# A Nanobody on a Greasy, Charged Helical Surface

How does a small binder hold a surface that is oily in one spot and charged in the next? The target is von Willebrand factor A domain-containing protein 5A-like, from Percomorphaceae. Its site is built mostly from helices. L91, A93 and V94 offer a greasy strip, while K86, D87, E90, K95, K104 and K124 surround it with charge. A buried charge without a partner is costly, and a greasy side chain facing water gains little.

Target sequence: TIIRFCLYSILYFPAAVPEQPPRDPLLQLVSLQEASGCWLLDPALAAALGKTDEEMEKSKPEKASSEVWATILALIWIHGFKMDAKDEWELLAVKAASWLQAHKAPCVSECVDAGNVLLGCSVKKEALGL

The binder is a nanobody, a single antibody domain that makes contact mainly through three loops, CDR1 to CDR3. Residues are numbered straight along each chain.

Starting binder: QVQLQESGGGLVQPGGSLRLSCAASGSTFGINLIGWYRQVPGKERELVATINRKGRTLFADSARGRFTISRGNAKNTVYLQMNNLKPEDTAVYYCWSFSFSPDGGNTWGQGTQVTVSS

The predicted pose of the binder on its target:
């Protein structure tokens, strides 16, 4: 899947050293999902979403656990930026939404509002399956 | 708009099998995901199984290995085959669908009772 980005923009002369392809942020995000369906709030997730640890922690509503916040951020990001690749993530998104439901996640609406502001998205809670 | 109609629930002994059916009608072309959730009174609904348009499936841990999900020939019917049923599987089972279209989202059937008891 890293190869998908290799076809995107290569502007080197034929004899040049092979360039490093851009990392696929969707593959990064997907690889971080826990078997249970959630994401952890950690530096790897921040990097995949194009944010710093500080930005992510500062924006978290106080009532939300780190896992609830991280999982909602991941869902907002894929719905907001990766709709063209929805076949790649739709089952994983169901798993995440199911995890949030099973944990009776508090403050989902607050997290969606804060996450949209942080990520520059406008994804509705209902569109996330929540 | 999508309508979902479940059938196949009932009473079965532990170790038994049931096959649930869900018929989807209406604007079914827009459905991206279809499957089953279940709900025990006093608890939240939980995913049991889902299948996408390409036939890829996802199962809850409690269902993996015992349940299978499949589409009918017409693609508007989804089946949940439940084997080796346990009392813990007792619940109302809801057919569920999801659409990514802007006015889509979750759609739920009316539910069918599955009771696993001696």

At the start, the binder's L33, L47, L58 and W96 cover the greasy strip. Its N52 hydrogen-bonds to the target's E90, its K54 pairs with D87, and its F100 sits among H79, M83, K86, W89 and E90. Each round edits the reference, meaning the best design so far. Nothing here was measured: structures and outcomes alike are computed predictions, and whether any design really binds is unknown.

## Round 1

Are L to I at position 33, W to M at position 96 and F to Y at position 98 together expected to be affinity-enhancing or affinity-reducing?

Expected to be reducing, so the reference stays. In CDR1, I33 keeps L33's contacts with the target's E90 and V94 and adds L91. In CDR3, Y98 keeps F98's contact with G129, adds V94, and hydrogen-bonds to the backbone of L128. M96, however, loses the hold W96 had on V94. That loss may outweigh the gains, but the three edits cannot be separated.

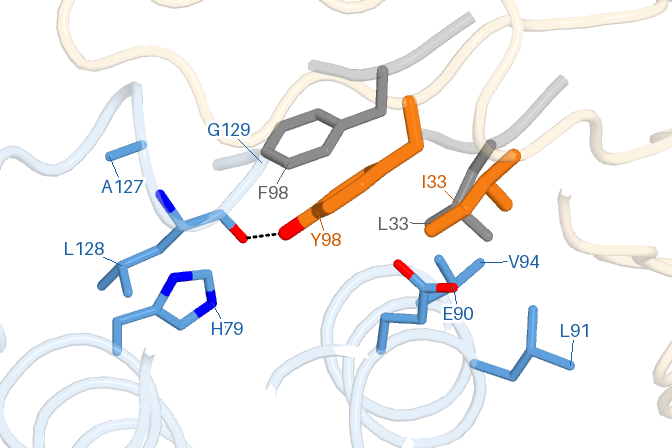
F98Y and L33I in close-up, with the old side chains gray, the new ones orange, and target residues including H79, E90, V94 and L128 blue. Only one of the repeated predictions is pictured each time, with dashes for its possible hydrogen bonds; the text follows the consensus of the predictions, so the two can differ.

## Round 2

If L to G at position 58 and G to R at position 105 were the only differences from the reference, would predicted binding remain the same?

No, it would decrease, and the reference is unchanged. L58, in CDR2, lies against the target's L91; G58 barely reaches it. In CDR3, G105 lightly touched E126, and R105 makes no lasting contact. New contacts appear elsewhere, including a salt bridge from the binder's D103 to K124. Glycine has no side chain to cover a greasy neighbor, which probably contributes to the loss.

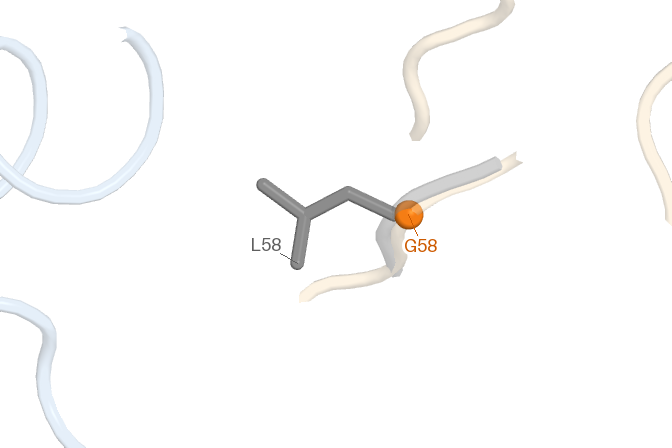
L58G in close-up, with the old binder laid onto the new pose and no target residue close enough to be drawn.

## Round 3

With L to F at position 58 and F to L at position 98, is predicted binding to the target tightened or loosened?

Loosened, and by a large margin, so neither edit is kept. In the reference, L58 rests on the target's L91 and F98 on G129. For the edited pair, the model cannot settle on a trustworthy placement, so there are no new contacts to interpret. Bulk at position 58 may be a problem, but this round cannot say which edit does the harm.

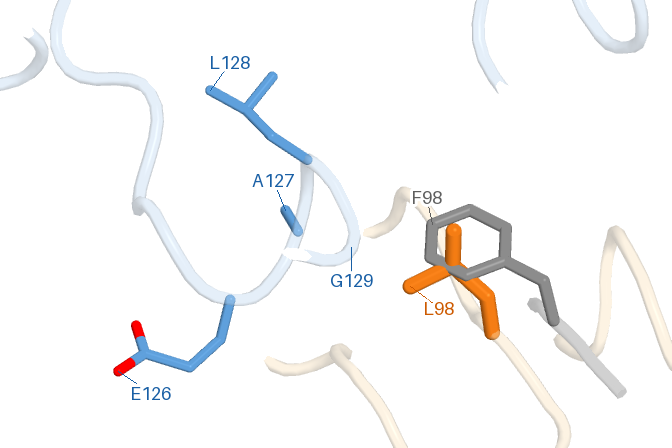
F98L in close-up, with the target's E126, A127, L128 and G129.

## Round 4

Rate L to Y at position 33 with F to N at position 98 as positive, negative or null for predicted affinity.

Negative, most likely, and strongly so; the reference stands. L33 sits in CDR1 against the target's E90 and V94, and F98 in CDR3 against G129. Once again the predicted complex is too uncertain to show what replaces those contacts. Both edits put polar groups where greasy side chains had been, a plausible but unproven reason for the drop.

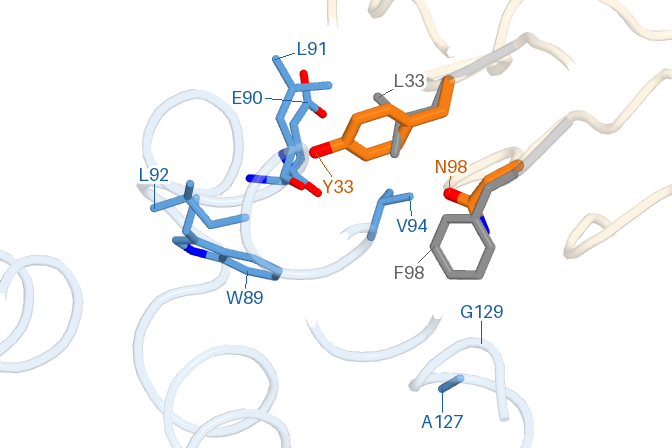
L33Y and F98N in close-up, with the variant laid onto the earlier design's pose and target residues including W89, E90, V94 and G129.

## Round 5

Determine whether predicted binding rises after R to W at position 56 and L to M at position 58.

No, it falls far, and the edits are dropped. Both positions are in CDR2. W56 brushes the target's D87 and L91 just as R56 did. M58 keeps L58's contact with L91 and even adds K95, while the binder's K54 gains packing against D87. On paper little is lost, so the contacts do not explain the result.

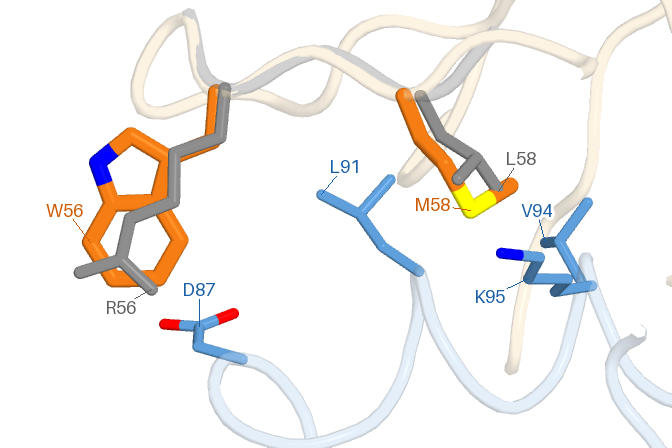
L58M and R56W in close-up, with the target's D87, L91, V94 and K95.

## Round 6

Are N to D at position 32 and F to L at position 98 expected to be affinity-enhancing or affinity-reducing?

Expected to be enhancing, and this pair becomes the new reference. In CDR1, N32 only grazed the target's K86 and E90. D32 packs against K86 and forms a salt bridge with it, although its negative charge also lies near that of E90. In CDR3, L98 keeps F98's contact with G129. The new charge pair is a likely contributor, but the edits arrived together.

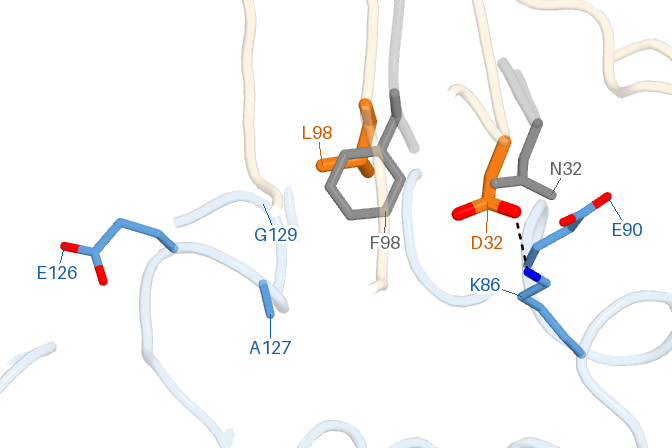
F98L and N32D in close-up, with the target's K86, E90, E126, A127 and G129.

## Round 7

If D to G at position 32, S to D at position 99 and G to I at position 104 were the only differences from the reference, would predicted binding remain the same?

No, it would decrease sharply, so D32, S99 and G104 remain. G32 makes no steady contact, and the salt bridge to the target's K86 disappears. In CDR3, D99 touches A127 as lightly as S99 did, while I104 loses G104's faint contacts with E126 and A127. Losing the charge pair is the clearest change, though the other two edits may also matter.

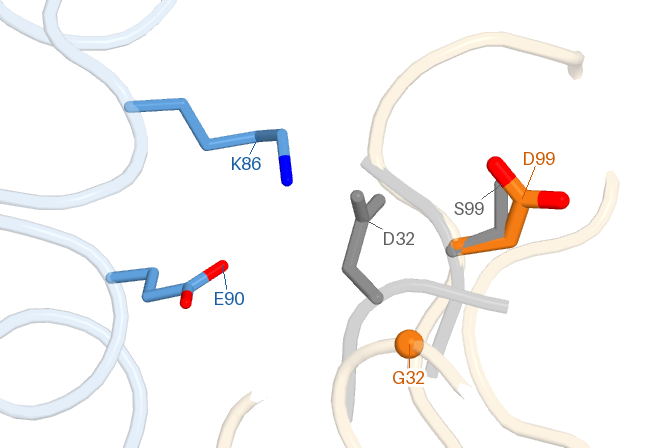
D32G and S99D in close-up, with the target's K86 and E90.

## Round 8

With R to L at position 56 and S to Q at position 99, is predicted binding to the target tightened or loosened?

Loosened, by a wide margin, and the reference holds. Both residues make only glancing contact before the change: R56 in CDR2 with the target's D87 and L91, and S99 in CDR3 with A127. The edited complex has no dependable predicted pose. With such modest starting contacts and no reliable new ones, the size of the drop goes unexplained.

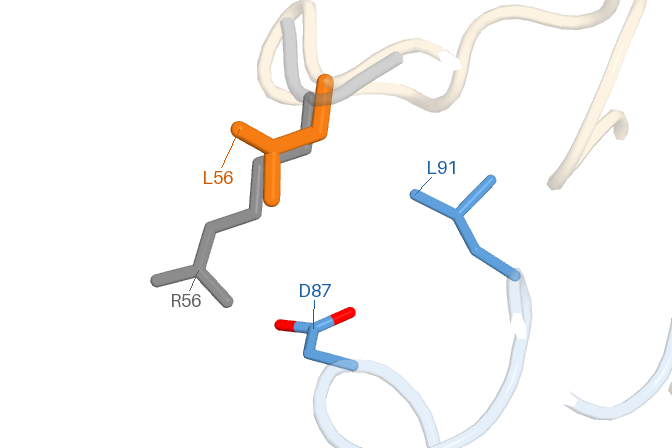
R56L in close-up, with the target's D87 and L91.

## Round 9

Rate L to S at position 98, G to Q at position 104 and G to N at position 105 as positive, negative or null for predicted affinity.

Negative, most likely, and heavily so; none of the three is adopted. The binder is predicted to sit differently on the target. S98 no longer rests on G129 and only brushes R23. Q104 hydrogen-bonds to R23 through its own backbone, and N105 packs on Q20. Replacing greasy L98 with small, polar serine may weaken the original docking, but the three edits share the blame.

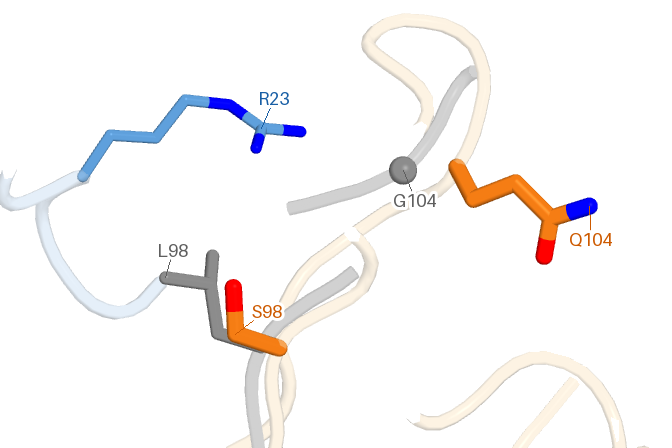
G104Q and L98S in close-up, with the old binder laid onto the new pose and the target's R23.

## Round 10

Determine whether predicted binding rises after T to V at position 57, W to Y at position 96 and P to Y at position 102.

Yes, it rises, and all three edits join the reference. V57, in CDR2, touches the target's L91 as lightly as T57 did. In CDR3, Y96 has a weaker contact with V94 than W96 had, whereas Y102 now packs on K124, which P102 only grazed. The larger aromatic side chain at position 102 is a plausible source of the gain, though not an isolated one.

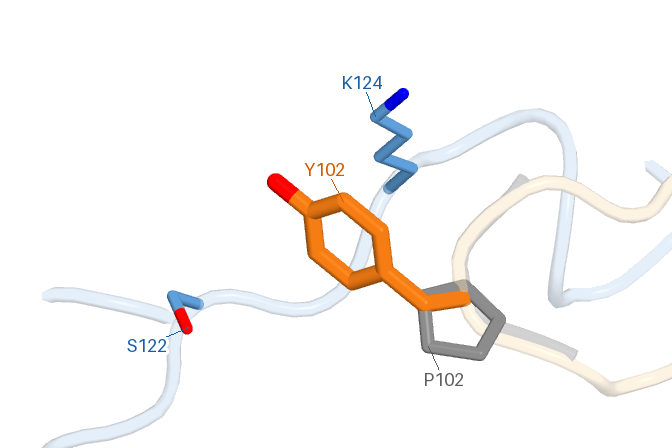
P102Y in close-up, with the target's S122 and K124.

## Round 11

Are L to D at position 58 and G to Y at position 105 expected to be affinity-enhancing or affinity-reducing?

Expected to be reducing, severely, so both are left out. In the current reference, L58 packs on the target's L91 and K95, and G105 lightly touches E126 and A127. No believable pose emerges for the edited version. Aspartate could in principle attract K95, but it would also place a charge beside greasy L91, which may be part of the trouble.

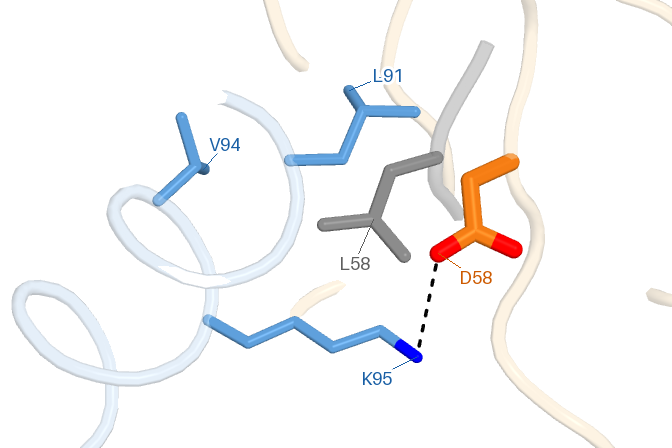
L58D in close-up, with the target's L91, V94 and K95.

## Round 12

If V to T at position 57, L to R at position 98 and S to I at position 99 were the only differences from the reference, would predicted binding remain the same?

No, it would increase, and the three edits are carried forward. T57 restores the starting residue and touches the target's L91 as lightly as V57 did. L98 packed on G129; the side chain of R98 instead hydrogen-bonds to H79 and to the backbone of A127 and L128. I99 loses S99's faint touch on A127. The new hydrogen bonds probably help, though the edits were not tested apart.

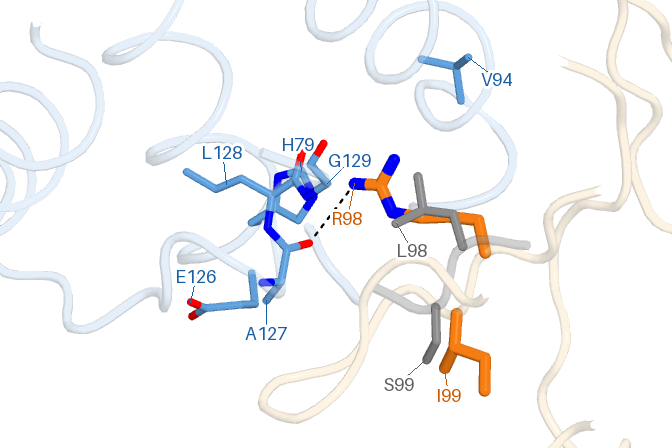
L98R and S99I in close-up, with target residues including H79, A127, L128 and G129.

## Round 13

With D to N at position 32, R to F at position 98 and Y to E at position 102, is predicted binding to the target tightened or loosened?

Loosened, and greatly, so the reference keeps D32, R98 and Y102. N32 only brushes the target's K86 and E90, without a salt bridge. F98 packs on A127, L128 and G129 but gives up R98's hydrogen bonds. E102 is opposite in charge to K124, yet touches it less closely than Y102 did. Losing polar and charged bonds at two positions together is a reasonable explanation.

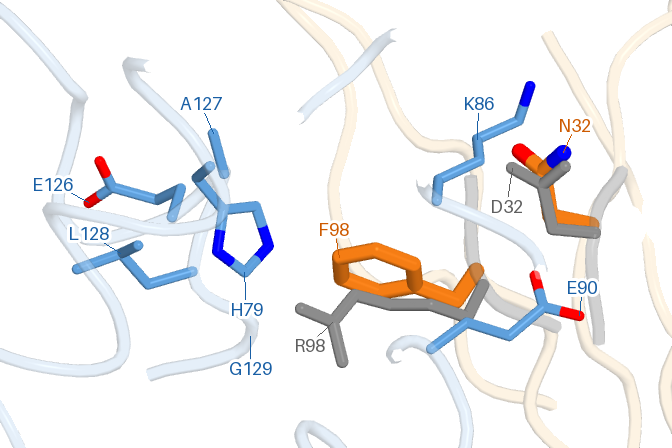
R98F and D32N in close-up, with target residues including H79, K86, A127 and L128.

## Round 14

Rate D to Y at position 32, Y to R at position 96 and R to P at position 98 as positive, negative or null for predicted affinity.

Negative, most likely, by a large margin; nothing changes in the reference. At stake are D32's salt bridge with the target's K86, Y96's light touch on V94, and R98's hydrogen bonds to H79, A127 and L128. The edited complex is not modelled with confidence. Even so, neither tyrosine nor proline can supply the charge it replaces, which may contribute.

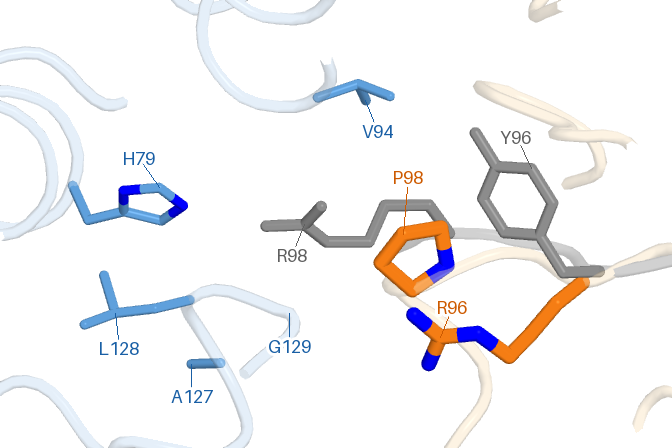
R98P and Y96R in close-up, with the variant laid onto the earlier design's pose and target residues including H79, V94, A127 and L128.

## Round 15

Determine whether predicted binding rises after D to E at position 32 and K to R at position 54.

No, it falls, and the reference keeps D32 and K54. Both edits preserve charge, and both salt bridges survive: E32 with the target's K86, and R54 with D87. But E32 now lies near the like charges of both D87 and E90, and the binder's F100 loses its packing on H79. The longer acid's extra repulsion may cost something, though the contacts settle little.

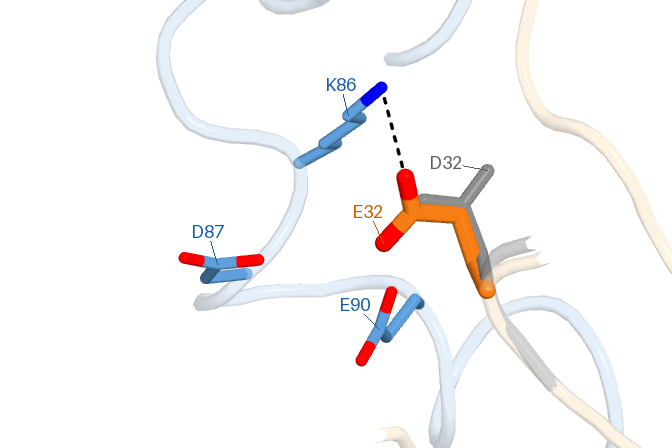
D32E in close-up, with the target's K86, D87 and E90.

## The design that stands

The best design is the reference from round 12, predicted to bind far better than the start. It differs from the start by N32D, W96Y, F98R, S99I and P102Y.

Final binder: QVQLQESGGGLVQPGGSLRLSCAASGSTFGIDLIGWYRQVPGKERELVATINRKGRTLFADSARGRFTISRGNAKNTVYLQMNNLKPEDTAVYYCYSRIFSYDGGNTWGQGTQVTVSS

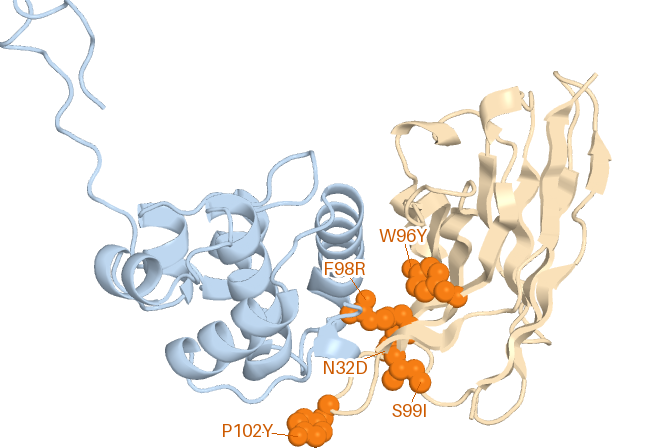
The whole final complex, with the target pale blue, the binder pale orange, and the side chains that differ from the start shown as orange spheres.

## What this target wants from a binder

The predictions favor a greasy center with well-matched charges around it. For the center, keep leucine at 33 and 58, facing the target's L91 and V94. Every replacement tried there did worse, though always alongside other edits, and methionine at 58 did so despite keeping its contacts.

At position 32, aspartate is favored to pair with K86. Asparagine, glycine, tyrosine and even glutamate came with losses. Lysine at 54 suits D87; arginine kept that bond but appeared in a weaker design.

At position 98, a long side chain that can hydrogen-bond to H79 and the backbone of A127 and L128 looks best, so arginine is favored. Leucine's record there is mixed, and serine, asparagine and proline appeared only in losing sets. At 102, tyrosine against K124 is favored over glutamate, despite the latter's opposite charge.

Avoid disturbing 56, 104 and 105 without good reason: their contacts are slight, yet every set that changed them was predicted to do worse. The broader lesson is to match both charge and shape, and to remember that a longer list of contacts does not guarantee a better prediction.